# Substitutions in a minibinder against dTTP/UTP pyrophosphatase

The target was dTTP/UTP pyrophosphatase.

Target sequence: MAELVLASGSDRRRELLLKLGLRFTVVRPEIDETLAPGMCADLAVQLVARAKAHAALALLNGRGAYVLAADTVVVGTTGPLGKPHTEARAKEMLRQLRGQRHVVLTGICALCPDTMKESTGLARSAVRMREFSDDELDQYVAGGEPLDKAGAYAVQGLGGSLVDAIGGRTDTVIGLDCQMAMQLLNEVGYPNPLPTAPDHPVALGKSATTRRPLASSNRTGSSR

Starting binder sequence: GPKERAKRAIKASKLFLQEIEEAKQLPISQREARVRELVMKYFGELLNQATLERLIRQAVDYLQ

Structure prediction before any mutation:
């Protein structure tokens, strides 16, 4: 059985792959993720995922494992939002997203250890946030969940209560489009990839008054 | 070494993105050819054909 490595410290990505029944190990690459912020986030997120894949392969020290890596960014009204790292920053990000639509981008890279062939892809979902109260926001941030999450929320965790609707795959918002991940692994020769990877439904903070389906992405990019 | 490969991948990615931004200064009729040139310059030997085509399309869409 060919060995698979997930190049991510994200418990959310690990859990997504575990639910598919895949066997893998985890490597946590450390890279400088700064790429021209505010420019072409669609390309940048894929290239950061690629850098993580290479860093992880280096940590494997010659072990012949396929590498799967990802990078996730939330694109708010002021541009890409990274991880807040502090409660104050998390609150700022959540206030920006409150009652608004935003896009979640997840770049994915698969890398074959023997040929060094790579494949990358971009997954995109739209998210509409509820008009959650300041008390809800403060309680969520005080729990600590948002501090290491792009855009300051985790949809599969307590942060799902802040979300009204998702257009497109939920697993993209969680941090890894599993269908695309299997496609990219197949493109680099990983044996027996899953032919389909169902989405991962989560409980949302539903308001019956705003239940219209949300389109998965903008037809044209908003950045120039 | 291996860490240097990751650093080179990041540097190449930054240069690629900078040159894509600079391509906004070209006439529209020349932008796609420039994108194809840049994608092949930075990634042509490493990425598979499907990924190269996806990157080209995404960068062309970004520049229109």
């Amino acid at each position: 059985m060919a060995e698979l490595v997930l190049a991510s410290g994200s418990d959310r990505r690990r859990e997504l792959l575990l639910k598919l029944g895949l066997r893998f190990t985890v490597v946590r690459p450390e890279i400088d993720e700064t790429l021209a912020p505010g420019m072409c986030a669609d390309l940048a997120v894929q290239l950061v995922a690629r850098a993580k894949a290479h860093a992880a392969l280096a940590l494997l020290n010659g072990r012949g494992a396929y590498v799967l890596a990802a990078d996730t960014v939330v694109v708010g009204t002021t541009g890409p939002l990274g991880k807040p790292h502090t409660e104050a920053r998390a609150k700022e990000m959540l206030r920006q997203l409150r009652g608004q639509r935003h896009v979640v981008l997840t770049g994915i890279c698969a890398l074959c250890p023997d040929t060094m062939k790579e494949s990358t892809g971009l997954a995109r979902s739209a998210v509409r946030m509820r008009e959650f109260s300041d008390d809800e926001l403060d309680q969520y941030v005080a729990g600590g969940e948002p501090l290491d999450k792009a855009g300051a929320y985790a949809v599969q965790g307590l942060g799902g209560s802040l979300v009204d609707a998702i257009g497109g795959r939920t697993d993209t918002v969680i941090g890894l489009d599993c269908q695309m991940a299997m496609q990219l692994l197949n493109e680099v020769g990983y044996p027996n990839p899953l032919p389909t990877a169902p989405d991962h439904p989560v409980a949302l903070g539903k308001s019956a008054t705003t239940r219209r389906p949300l389109a998965s992405s903008n037809r044209t990019g908003s950045s120039r | 070494g291996p860490k240097e490969r990751a650093k080179r991948a990041i540097k190449a990615s930054k240069l690629f993105l900078q040159e894509i931004e600079e391509a906004k200064q070209l006439p529209i009729s020349q932008r796609e050819a420039r994108v194809r040139e840049l994608v092949m310059k930075y990634f042509g030997e490493l990425l598979n054909q499907a990924t190269l085509e996806r990157l080209i399309r995404q960068a062309v869409d970004y520049l229109q």

All structures and binding changes came from computational prediction, and none was measured in the lab.

## Variant 1: R54->V

When R54->V was put into the starting binder, predicted affinity for the target fell. On binder helix 3, R54 had formed a salt bridge with target E187 and hydrogen bonds to target S119 and the T120 backbone. Valine, short and nonpolar, made no lasting contact, and binder T51 also lost its hydrogen bonds to target S119 and T120. The arginine probably steadied this whole polar cluster. The starting design remained the reference.

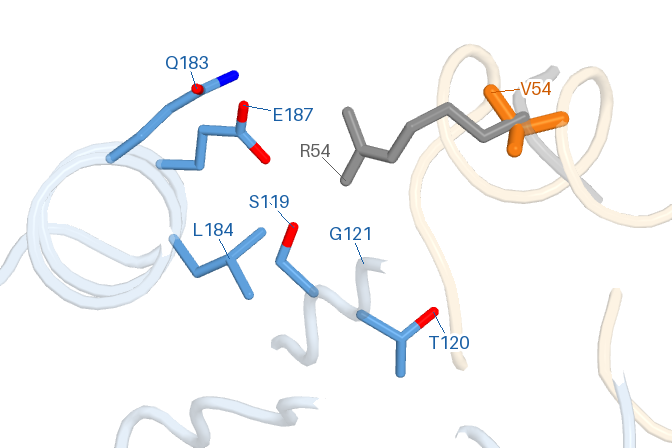
R54->V near target S119, T120 and E187, with the old side chain gray, the new one orange and target residues blue. Each close-up shows one of several predicted models, with close polar atoms joined by dashes; the discussion ignores those that don't recur across predictions.

## Variant 2: A9->Y, S13->L, R54->V

Tried A9->Y, S13->L and R54->V; binding dropped sharply, per model. On helix 1, A9 had grazed target R50 and S13 had rested against target L47. The variant could not be placed reliably, so its contacts were unknown. R54->V alone had cost less, suggesting that one or both larger helix 1 side chains crowded the interface.

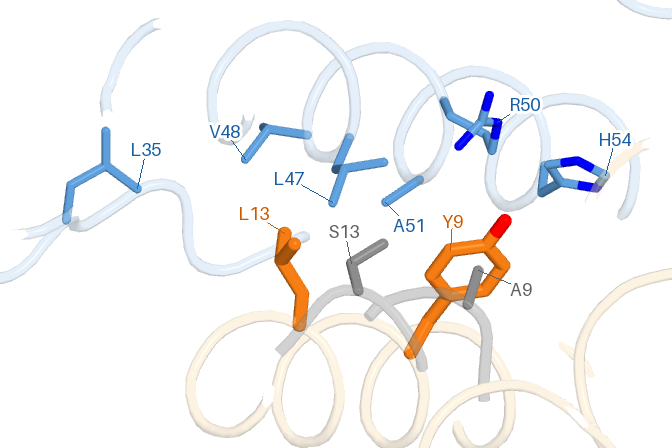
A9->Y and S13->L with target L35, L47, R50, A51 and H54.

## Variant 3: K24->Q

Judged against the reference, K24->Q conferred no appreciable change in predicted binding. Neither side chain at this helix 1 position engaged the target consistently, which probably made the charge dispensable. K24 was retained.

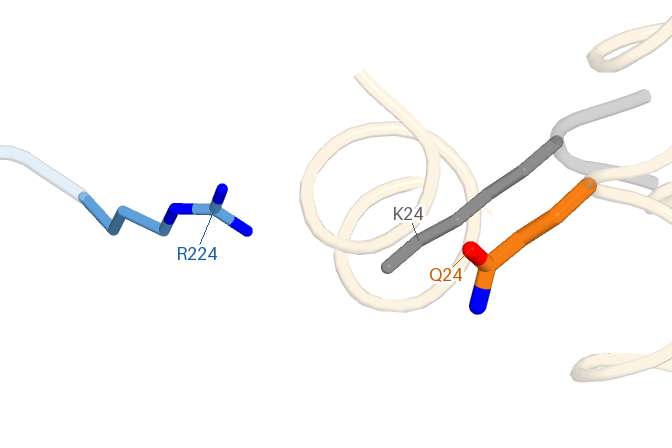
K24->Q with target R224.

## Variant 4: L55->M

The modelled interface after L55->M was plausibly more stable. On helix 3, leucine had only brushed target L43 and Q46, whereas methionine packed against target L43 and L47. Its longer, flexible side chain may have reached this hydrophobic patch more easily in this background. The variant became the reference.

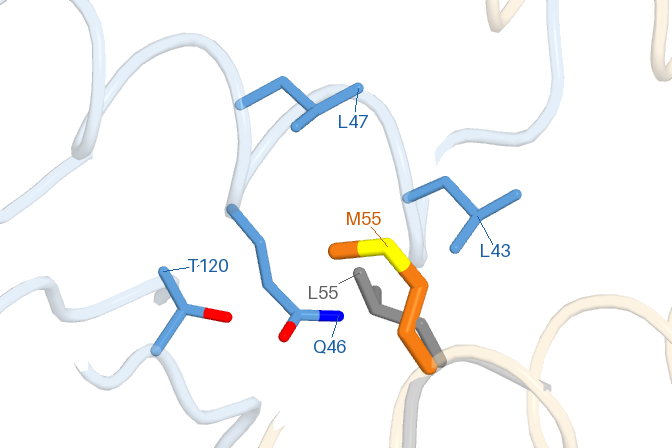
L55->M with target L43, Q46, L47 and T120.

## Variant 5: L46->D

Versus the reference, L46->D was predicted to bind better. At the end of helix 2, leucine had contributed a backbone-to-backbone hydrogen bond with target E118. Aspartate kept it and added a salt bridge to target R50, although its charge also sat near the like charge of E118. Either the bridge or simply a smaller, polar side chain could have suited this charged surface. D46 was carried forward.

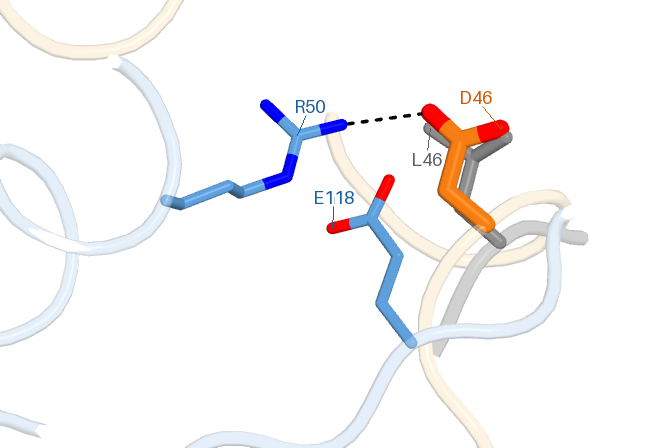
L46->D with target R50 and E118.

## Variant 6: K14->E, E21->Q, A59->Q

When K14->E, E21->Q and A59->Q went into the binder, predicted affinity fell steeply. Reversing the charge at helix 1 position 14 removed a salt bridge with target D32 and left no stable contact. Binder E21, previously skimming target M39 and C40, became a glutamine hydrogen-bonded to the target P37 backbone. On helix 3, Q59 pressed against target L43, which alanine had hardly reached, and bonded to the backbone of target G38 and C40.

The binder shifted, separating its S13 from target L47 and its L17 from target L43 and A44. The new hydrogen bonds apparently did not repay the lost packing and salt bridge, though no single substitution could be blamed.

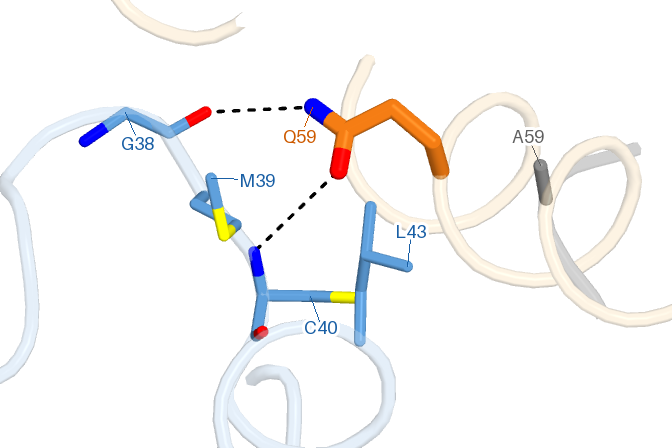
A59->Q with target G38, M39, C40 and L43.

## Variant 7: D46->T

Tried D46->T; binding held about steady, per model. Threonine gave up the salt bridge to target R50 but kept the backbone bond to target E118, and its side chain hydrogen-bonded to and packed against that glutamate. These contacts, with relief from charge repulsion, may have offset the loss. The reference kept D46.

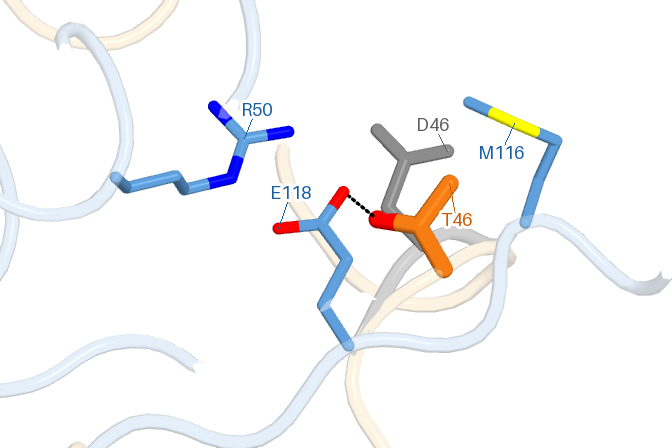
D46->T with target R50, M116 and E118.

## Variant 8: N48->T

Judged against the reference, N48->T conferred improved binding in the prediction. This residue, in the loop between helices 2 and 3, retained its backbone hydrogen bond with target E118, while its side chain switched hydrogen-bond partners from target S119 to E187. Binder T51 made the same switch. Two hydroxyls converging on one carboxylate plausibly anchored the loop more firmly. T48 joined M55 and D46 in the reference.

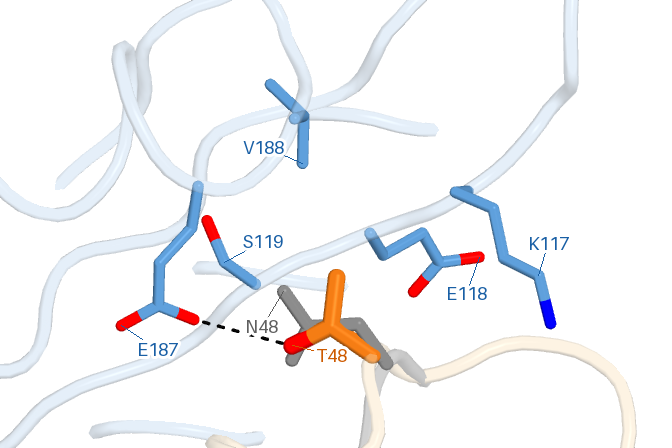
N48->T with target E118, S119 and E187.

## Variant 9: D46->S

The modelled interface after D46->S was plausibly as stable as before. Like threonine, serine lost the bridge to target R50, preserved the backbone bond to target E118 and added a side-chain hydrogen bond to it. The position therefore seemed to favor a small polar residue without requiring a charge. D46 stayed.

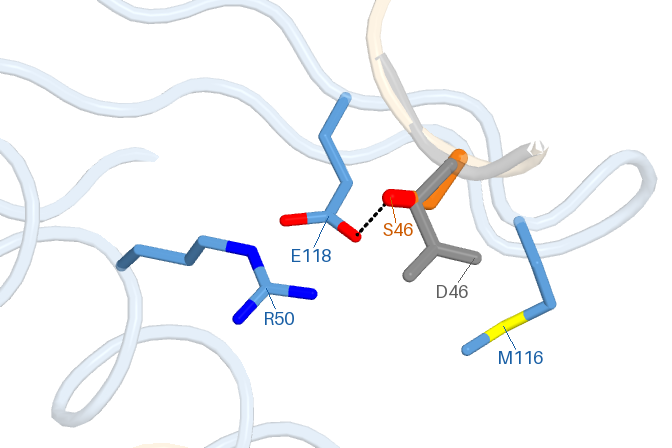
D46->S with target R50, M116 and E118.

## Variant 10: R5->M, E21->L, F43->Q

Versus the reference, the combination of R5->M, E21->L and F43->Q was predicted to bind far worse. On helix 1, R5 had lain against target H54 and hydrogen-bonded to it, while methionine contacted target A58 instead. Binder L21 met target M39 as glutamate had. On helix 2, Q43 replaced phenylalanine's packing against target L47 and R50 with a hydrogen bond to R50.

Binder D46 also lost its bridge to target R50, and binder T48 its bond to target E187. Removing the aromatic ring may have unsettled the adjoining loop, but that substitution was not tested alone.

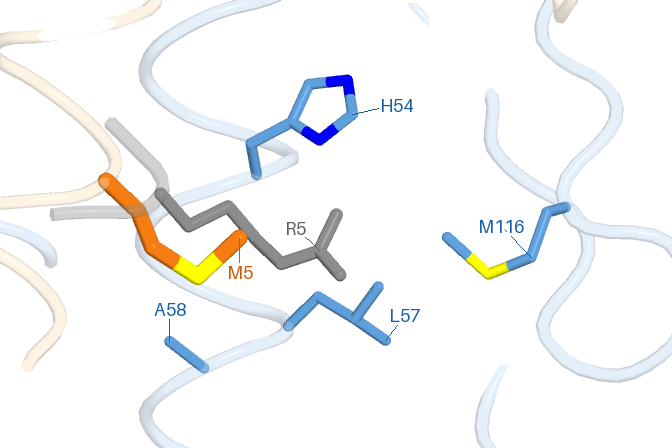
R5->M with target H54, L57, A58 and M116.

## Variant 11: P2->F, I10->K, T48->R

With P2->F, I10->K and T48->R in the binder, computed affinity fell. Near the N terminus, F2 extended proline's contact with target A58 to target L57 and M116. On helix 1, however, I10 had packed against target I31, and lysine found no regular partner. In the loop, R48 only skimmed the surface, without threonine's bonds to target E118 and E187. Placing long, charged side chains at these two sites probably outweighed any benefit from the phenylalanine.

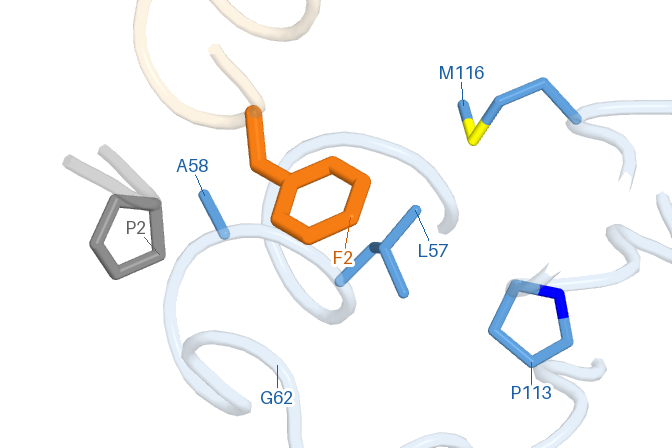
P2->F, with the old binder laid onto the new pose, near target L57, A58 and M116.

## Variant 12: T48->R

Tried T48->R alone; binding dropped sharply, per model. Arginine formed a salt bridge with target E187, but the backbone bond to target E118 disappeared. Binder T51 also lost its hydrogen bond to target E187 and its packing against target S119. A salt bridge seemed a poor substitute for a closely seated loop. The contacts did not establish why the penalty exceeded that of variant 11.

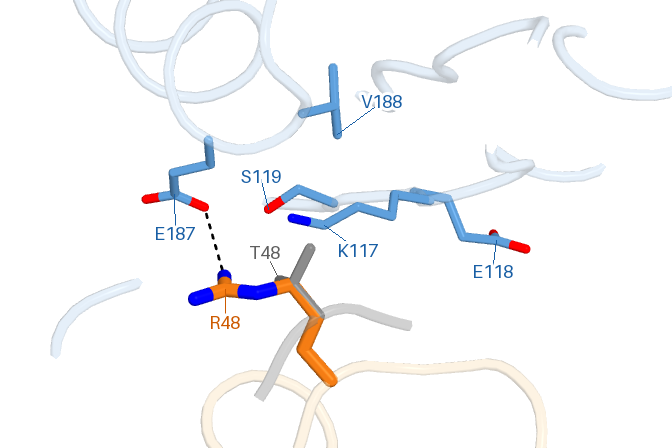
T48->R with target E118, S119 and E187.

## Variant 13: D46->L, L47->I, Q58->R

Judged against the reference, D46->L, L47->I and Q58->R together conferred greatly diminished predicted binding. Binder L46 kept the backbone bond to target E118 but lost the bridge to target R50, undoing variant 5. In the binder loop, I47 scarcely reached target E118, where leucine had packed. On helix 3, R58 traded a hydrogen bond to target Q46 for a salt bridge with target D42 and packing against target L43 and L122, while approaching the like-charged target R124.

Binder T51 again lost its bond to target E187. The leucine at position 46 probably contributed to the decline, but the effects could not be separated.

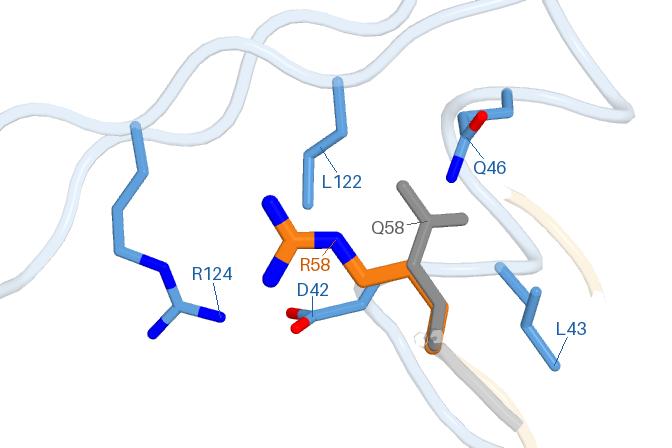
Q58->R with target D42, L43, Q46, L122 and R124.

## Variant 14: A6->S, D46->F, T48->H

The modelled interface after A6->S, D46->F and T48->H was plausibly less stable. On helix 1, S6 hydrogen-bonded to target H54, whereas alanine had rested against target A55. Binder F46 and H48 both preserved their backbone bonds to target E118, but F46 could not form the salt bridge with target R50. H48 lay against target S119 and E187 and bonded to the E187 backbone instead of its side chain. The result was consistent with a preference for small polar residues at 46 and 48, although it isolated neither.

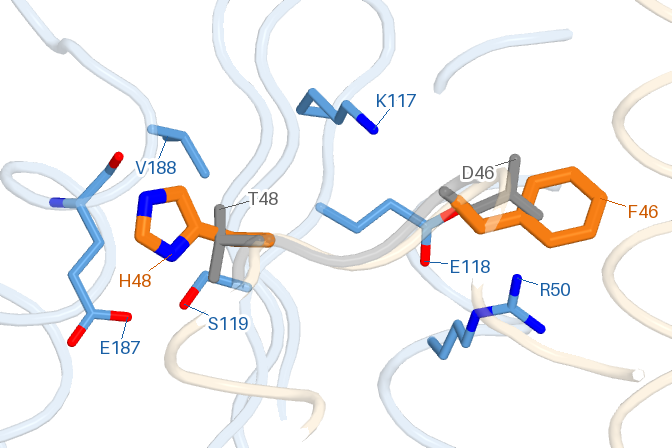
T48->H and D46->F with target R50, E118, S119 and E187.

## Variant 15: K3->Y, S13->A, M55->L

Versus the reference, the variant carrying K3->Y, S13->A and M55->L was predicted to bind better. In the N-terminal loop, K3 had made no sustained contact; tyrosine covered target A55 and A58, while binder P2 left A58. On helix 1, A13 kept serine's contact with target L47 but not target L35. Position 55 touched the target only lightly with either side chain.

An aromatic ring over two alanines and a methyl group beside a leucine were both reasonable sources of the gain, but neither was tested separately. All three substitutions entered the reference.

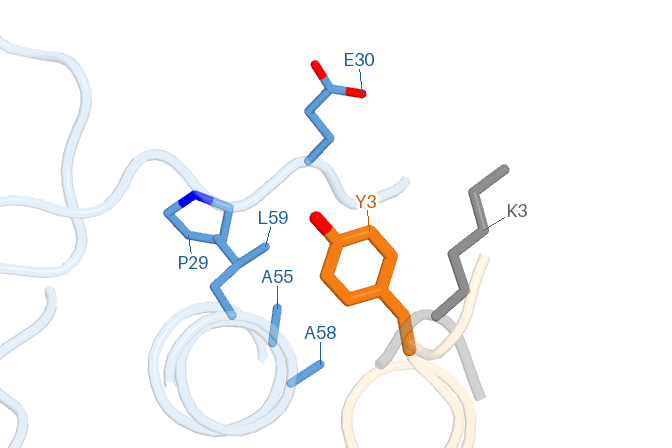
K3->Y with target P29, E30, A55, A58 and L59.

## Variant 16: L55->M

When L55->M was put back into the binder, predicted affinity held. Both residues made only glancing contact with target L43 and T120, leucine also with target Q46 and methionine with target L47. The closer packing of variant 4 was absent, suggesting that methionine's advantage depended on the surrounding sequence. L55 stayed.

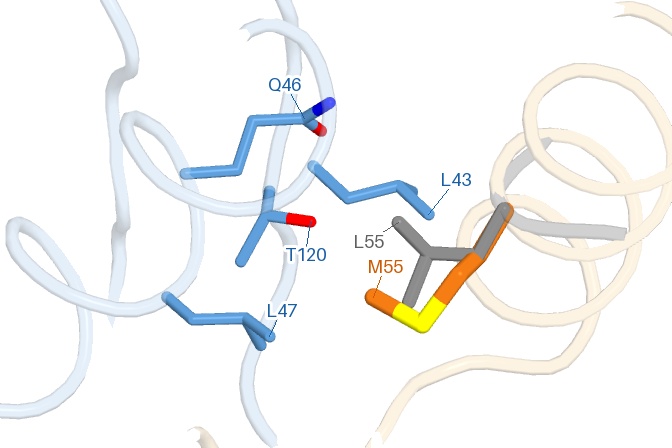
L55->M with target L43, Q46, L47 and T120.

## Variant 17: Q18->R

Tried Q18->R; binding was essentially unchanged, per model. Both side chains on helix 1 merely grazed target M39, so the position was probably too peripheral for the added charge to matter. The reference kept Q18.

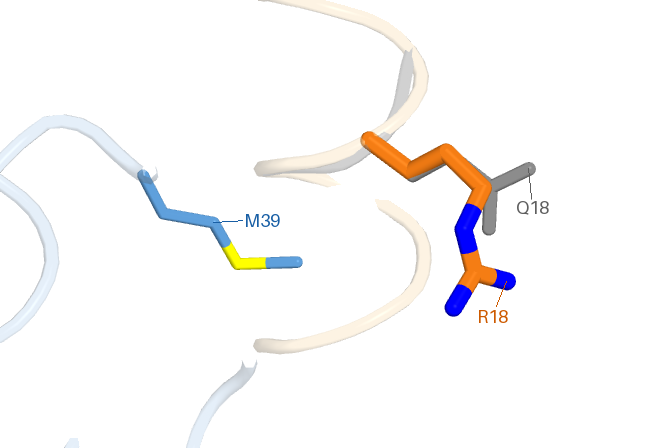
Q18->R with target M39.

## The final design and what the predictions favored

Variant 15 was the best overall, with a confidently modelled interface and far better predicted binding than the start. Its net substitutions were K3->Y, S13->A, L46->D and N48->T.

Final binder sequence: GPYERAKRAIKAAKLFLQEIEEAKQLPISQREARVRELVMKYFGEDLTQATLERLIRQAVDYLQ

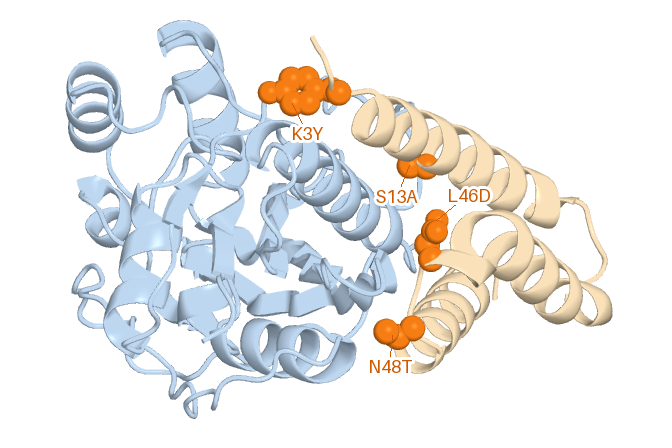
The final complex, with the target pale blue, the binder pale orange and side chains that differ from the start as orange spheres.

Along the target helix spanning L43 to A58, the predictions favored a largely nonpolar binder face. The best design supplied an aromatic residue at 3, alanines at 6, 9 and 13, and larger hydrophobic side chains at 10, 16, 17 and 43, the last three gathered around target L47. Binder R5 and K14 flanked this face, against target H54 and L35.

At target residues E118 to T120 and nearby E187, they favored a close polar fit. This meant aspartate, serine or threonine at binder position 46 and threonine at 48, with both backbones bonded to target E118. Binder T48, T51 and R54 all engaged target E187. Binder positions 18 and 24 tolerated the polar substitutions tried, and 55 accepted leucine or methionine in the final background.

The clearest changes to avoid were arginine at 48 and valine in place of R54. Bulk at 9 and 13, lysine at 10, glutamate at 14 and loss of the ring at 43 were also suspect, though tested only in combinations. Variants that gained hydrogen bonds or salt bridges while disturbing the helix packing or the loop's hold on the target were repeatedly predicted to bind worse.